A tryptophan on a surface loop was the landmark of this site on a toxin from Gammaproteobacteria, the target of a 73-residue minibinder. Structures and effects on binding were all computed, not measured.

Target sequence: MEGDGNDQLIAASFSKFSLLNGNTGNDIIILGGYQNHFKGGNGIDSFLINNNVIDCYIDDISQEDNIVLGDIDWNKLWFERSGYDLKISHIRFPQNTGEQATFEHIGSTTFTDYFNGNQAKIVYRND

Starting binder: STFTLTLYVKGLNRAEMIELAKEIAKAFLEGNGYKLDDHVTVRANDDDDDDEDEVEFEFSNDPGHVKVTLIIV

That tryptophan, Trp74, lay near a target strand running from Leu77 to Arg81. The binder's first strand paired with this strand through backbone hydrogen bonds from Tyr8 and Lys10, while its first helix covered target Trp74, Phe79 and Ile122 to Tyr124. Each variant was built on the reference, the best design up to that point.

## Variant 1: helix position 20

Leu20Ile strengthened the modelled interaction and became the reference. Both isomers touched target Phe79, but isoleucine branches nearer the backbone and may have seated the helix differently. Binder Tyr8 now reached target Ile91 and Phe103, and binder Val73 met Trp78, while binder Leu5 drew back from Trp74.

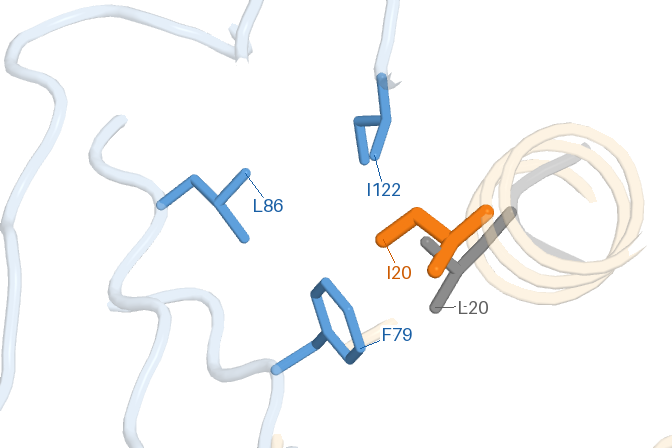
Leu20Ile beside target Phe79, Leu86 and Ile122, with the old side chain gray, the new one orange and target residues blue. In every panel, a dashed line is a polar contact in that particular model; some don't hold up in repeat predictions, and the text doesn't count them.

## Variant 2: outside the interface

Leu29Arg, Leu36Lys, Glu52Ile and Asp53Glu together had a positive predicted effect and were carried forward. None made steady contact with the target before or after, although binder Leu12 gained a contact with target Phe79. The benefit was presumably indirect, perhaps through the binder's own fold.

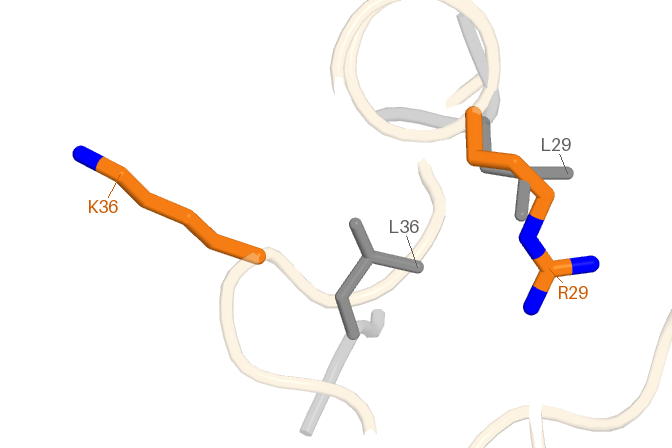
Leu29Arg and Leu36Lys, with no target residue near enough to be drawn.

## Variant 3: strand, loop and helix

With Leu5Lys, Leu12Arg, Ile20Val and Glu30Tyr, the modelled interaction became much weaker. The binder shifted, bringing Lys5 against target Trp74 and Tyr124, Val20 from Phe79 to Phe115, and Tyr30 to Lys121. Arg12 lost leucine's hold on target Phe79, Arg81 and Phe115, and backbone hydrogen bonds to target Asn75 and Leu77 broke. Placing a charge beside an aromatic patch and an arginine was one plausible cause.

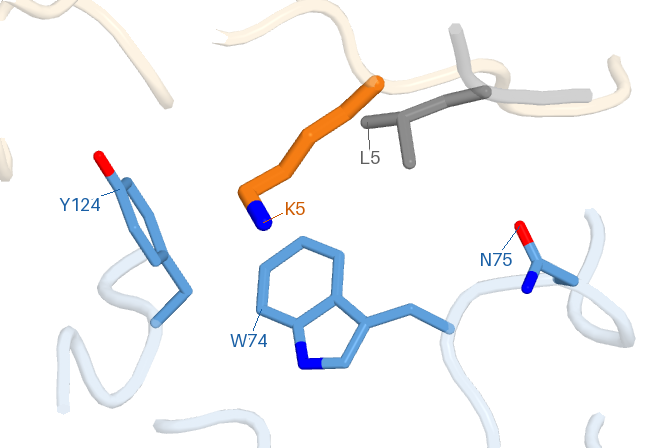
Leu5Lys with target Trp74, Asn75 and Tyr124.

## Variant 4: the fourth strand

Leu70Val was computed to be strongly unfavorable. Neither side chain had a steady target contact, yet binder Tyr8 lost Ile91 and Phe103, and binder Lys10 lost Trp78. The smaller residue may have supported the fold less well, but the contacts did not explain so large an effect.

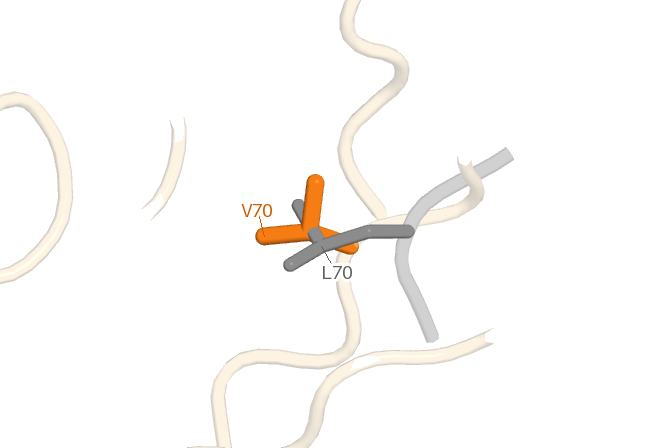
Leu70Val, with no target residue within drawing range.

## Variant 5: moving aromatic rings

The predicted effect of Tyr8Leu, Leu12Asn, Ala27Tyr and Gly31Phe was strongly negative, and the binder could no longer be placed reliably. The set removed the ring that lay against target Trp78, made position 12 polar and enlarged two small helix residues. Ala27 had fitted against target Trp74, Val123 and Tyr124, possibly leaving no room for tyrosine.

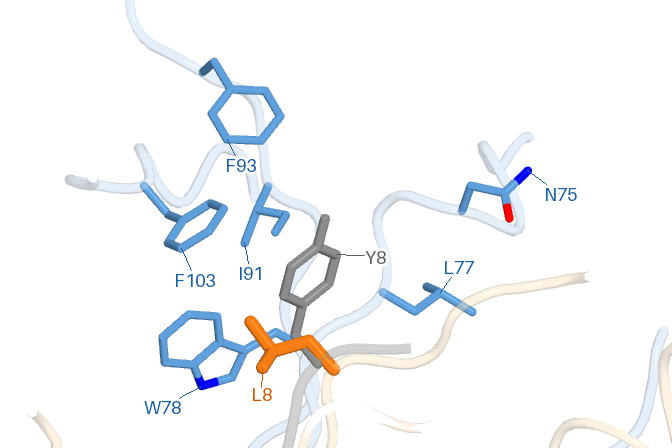
Tyr8Leu, overlaid on the earlier pose, with target Asn75, Leu77, Trp78, Ile91, Phe93 and Phe103.

## Variant 6: helix position 30

Glu30Leu weakened the modelled interaction. Glutamate had made no steady contact, and leucine only grazed target Tyr124, while binder Tyr8 and Lys10 lost the same contacts as in variant 4. The added hydrophobic surface probably stayed too exposed to be useful.

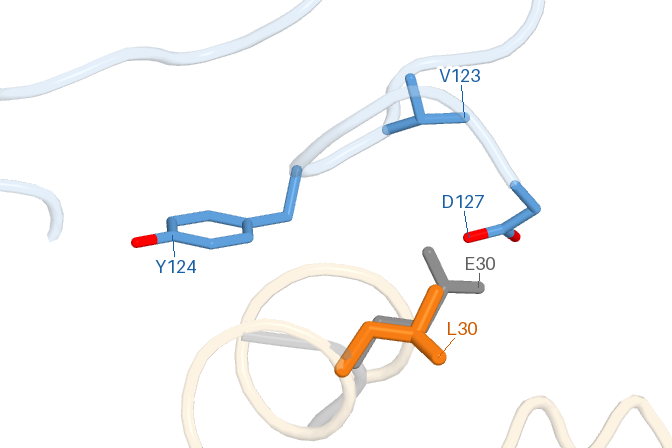
Glu30Leu near target Val123, Tyr124 and Asp127.

## Variant 7: the hydrophobic face

Leu7Met, Tyr8Glu, Leu12Val and Ile24Thr were computed to be highly unfavorable, leaving no dependable binding arrangement. In the reference, binder residues 7, 12 and 24 all touched target Phe79, and Tyr8 lay against Trp78. Adding a carboxylate and a hydroxyl to this largely nonpolar face may have been costly, though no substitution was isolated.

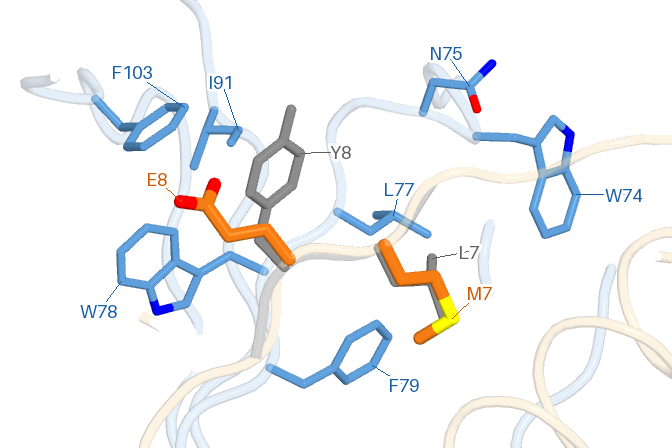
Tyr8Glu and Leu7Met, overlaid on the earlier pose, with target Trp74, Asn75, Leu77, Trp78, Phe79, Ile91 and Phe103.

## Variant 8: along the paired strand

Leu5Met, Lys10Leu, Leu12Met and Phe28His made the modelled interaction far weaker. Met5 only brushed target Asn75, Leu10 kept the backbone pairing but lost Trp78, and His28 still met Trp74. Met12 retained target Phe79 but exchanged Arg81 and Phe115 for Glu80, and binder Glu16 also left Phe115. Poorer coverage of that ring may have contributed.

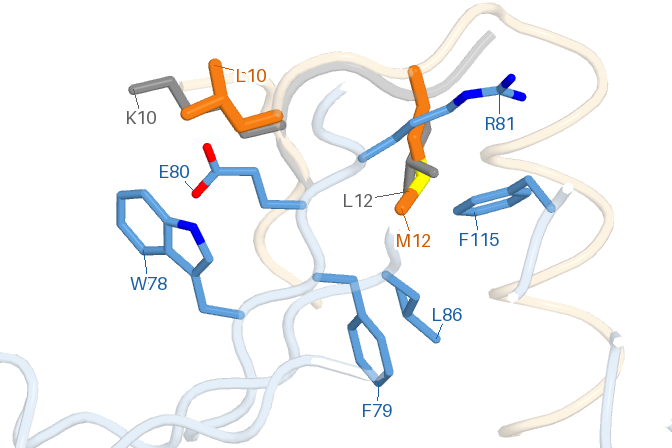
Lys10Leu and Leu12Met with target Trp78, Phe79, Glu80, Arg81, Leu86 and Phe115.

## Variant 9: larger side chains

Gly11Met, Glu16Trp, Ala27Ile and Glu30Trp had a large negative predicted effect, and the binder's position became uncertain. Trp16 could not form glutamate's salt bridge with target Arg81, Met11 replaced a flexible loop glycine, and Ile27 added bulk where alanine already met the target. Any of these could have been responsible.

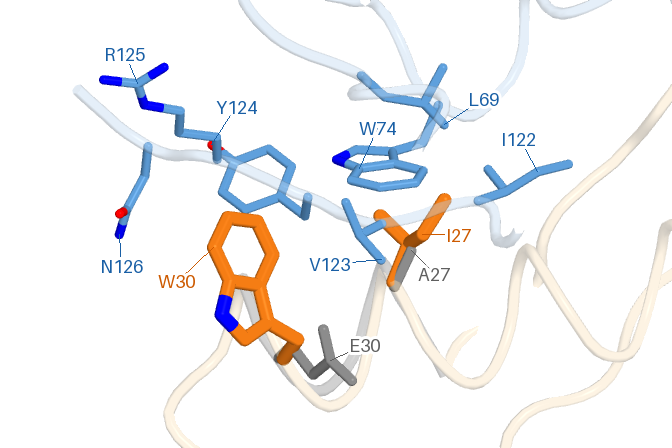
Ala27Ile and Glu30Trp, overlaid on the earlier pose, with target Leu69, Trp74 and Ile122 through Asn126.

## Variant 10: strand position 10

Lys10Arg was computed to be unfavorable despite conserving the charge. Arginine kept the backbone bonds to target Phe79 and Arg81 and the contact with Glu80, but lost Trp78, while binder Tyr8 lost Ile91 and Phe103. The broad guanidinium group may have fitted this spot less well.

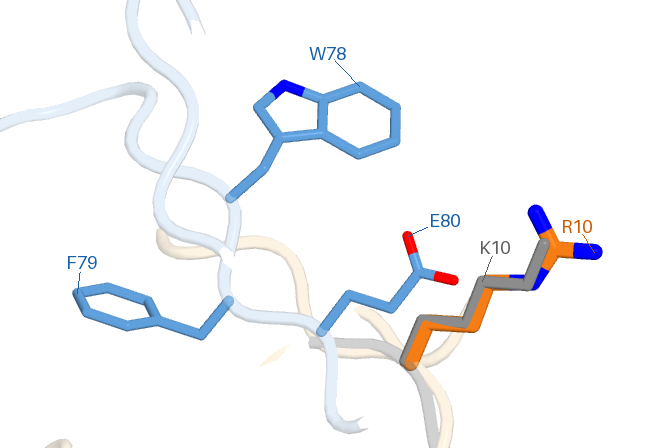
Lys10Arg with target Trp78, Phe79 and Glu80.

## Variant 11: modest changes in size

Under Glu16Asp, Ile20Val, Ala27Leu and Val73Ile, the modelled interaction weakened sharply, and no trustworthy placement emerged. Shorter side chains at 16 and 20 may have fallen short of target Arg81 and Phe79, while Ile73 enlarged a residue that had touched Trp78. Every enlargement of Ala27 had now accompanied a lost placement, suggesting crowding, although none came alone.

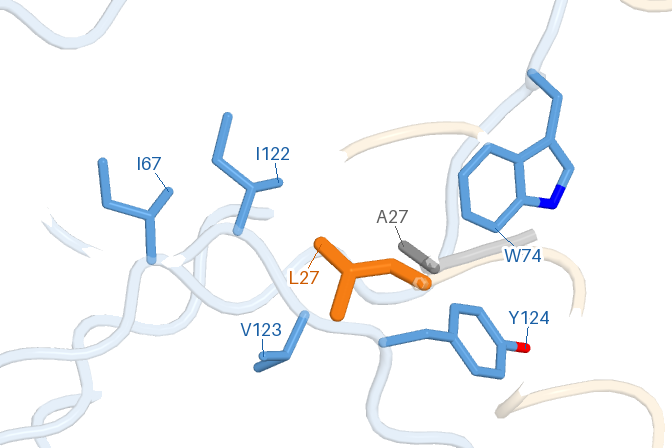
Ala27Leu, overlaid on the earlier pose, with target Ile67, Trp74, Ile122, Val123 and Tyr124.

## Variant 12: strand position 6

The predicted effect of Thr6Leu was negative. The hydrogen bond to target Asn75, which involved the backbone, persisted, and leucine added a side-chain contact there. A polar amide offers leucine little hydrophobic burial, and threonine's greater preference for strands may also have mattered.

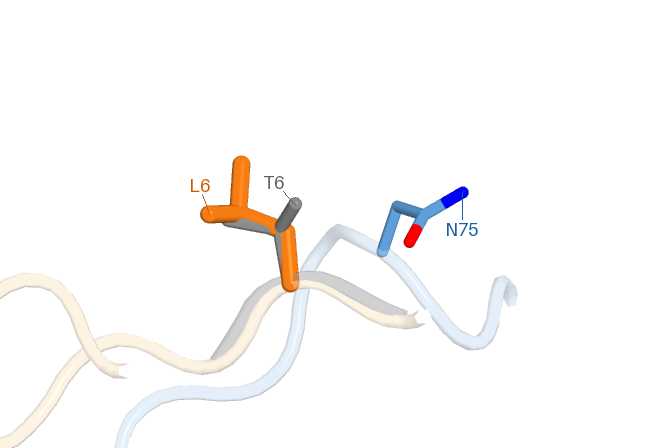
Thr6Leu beside target Asn75.

## Variant 13: both ends of the interface

Leu5Phe, Leu12Phe, Glu23Lys and Phe28Met gave a weaker modelled interaction. Phe12 kept leucine's partners and added target Glu80, but Phe5 merely skimmed Asn75, and Met28 left Trp74 for Tyr124. Lys23 touched target Ile122 without glutamate's hydrogen bond to its backbone, and binder Thr6 lost its bond to Asn75. These losses perhaps outweighed the broader contact at position 12.

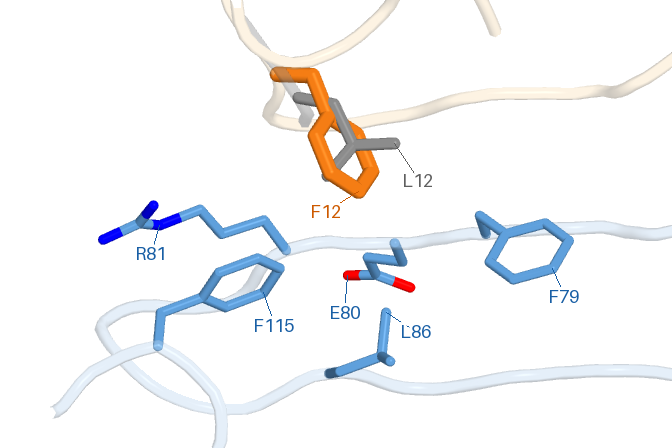
Leu12Phe with target Phe79, Glu80, Arg81, Leu86 and Phe115.

## Variant 14: strand and helix together

Phe3Leu, Leu7Ile, Ile24Val and Gly31Lys were computed to be favorable and formed the new reference. Position 3 stayed off the interface, and Ile7 kept target Phe79 but released Leu77. Val24 added Ile122 to its partners Trp74 and Phe79. Where glycine had hardly reached the target, Lys31 lay against Trp74 and Tyr124, and binder Leu5 and Glu30 also closed on these rings.

A closer-fitting helix was a plausible explanation, though no single substitution could be credited. Binder Tyr8 again lost Ile91 and Phe103, and Lys10 lost Trp78, so those losses alone were unlikely to explain the earlier setbacks.

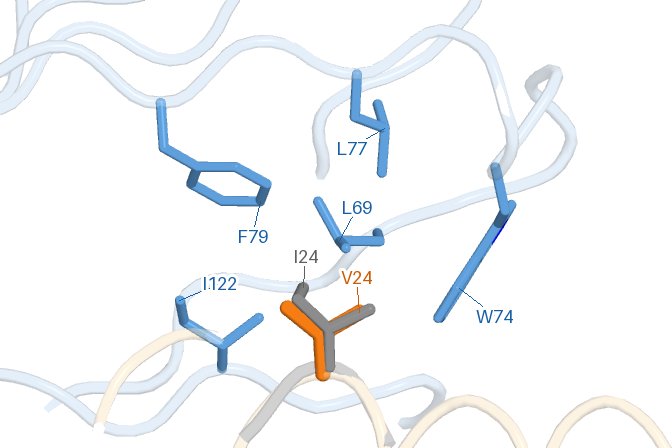
Ile24Val with target Leu69, Trp74, Leu77, Phe79 and Ile122.

## Variant 15: helix position 31

Lys31Tyr left the modelled interaction essentially unchanged, and lysine was retained. Both residues rested against target Trp74 and Tyr124, suggesting that an aromatic ring and lysine's methylene chain supplied comparable surface.

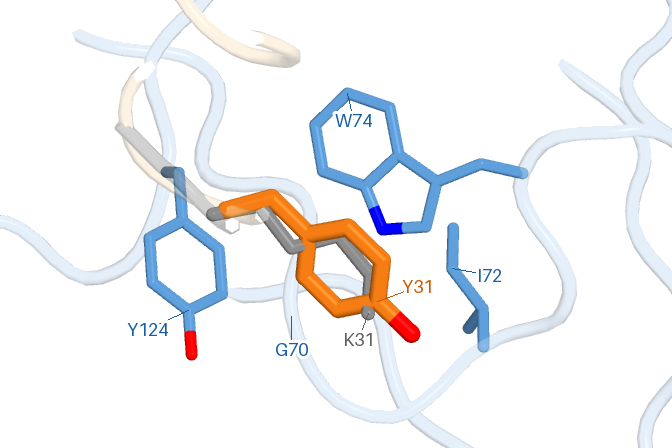
Lys31Tyr with target Gly70, Ile72, Trp74 and Tyr124.

## Variant 16: position 10 again

The predicted effect of Lys10Val was neutral, and the reference stood. Valine preserved the backbone pairing and the contact with target Glu80, and it also touched Trp78. Positive charge therefore seemed dispensable here, at least with a compact residue suited to a strand.

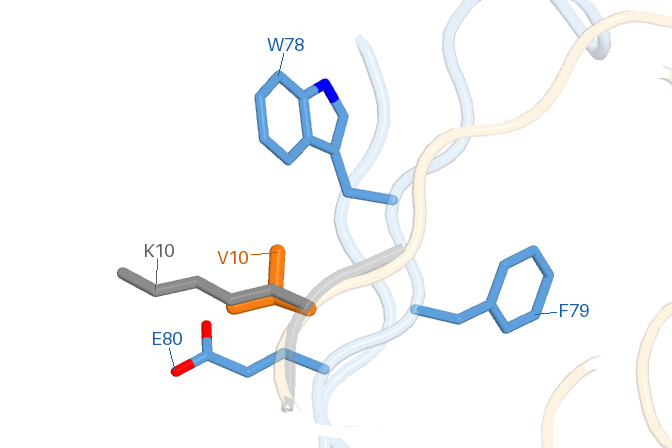
Lys10Val with target Trp78, Phe79 and Glu80.

## What the predictions favored

Variant 14, which also carried the substitutions of variants 1 and 2, was the best design overall. Its interface was modelled with confidence, and its predicted interaction was much stronger than the starting binder's.

Final binder: STLTLTIYVKGLNRAEMIEIAKEVAKAFREKNGYKKDDHVTVRANDDDDDDIEEVEFEFSNDPGHVKVTLIIV

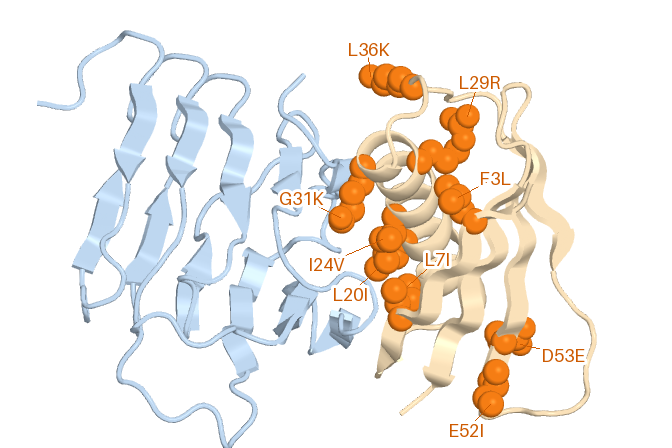
The final complex, with the target pale blue, the binder pale orange and side chains differing from the start as orange spheres.

The predictions favored a binder strand paired with the target's backbone, with threonine at 6, tyrosine at 8 against target Trp78, and lysine or valine at 10. Around target Phe79 they favored aliphatic residues: Ile7, Leu12, Ile20 and Val24. Binder Ala27, Phe28 and lysine or tyrosine at 31 covered target Trp74, while Glu16 and Glu23 bonded to target Arg81 and the Ile122 backbone. Of the gains, only Ile20 was established alone.

Single substitutions argued against leucine at 6 or 30, arginine at 10 and valine at 70. More tentatively, the combined variants argued against enlarging Ala27, replacing Tyr8 or Leu12, and giving up the glutamates at 16 and 23.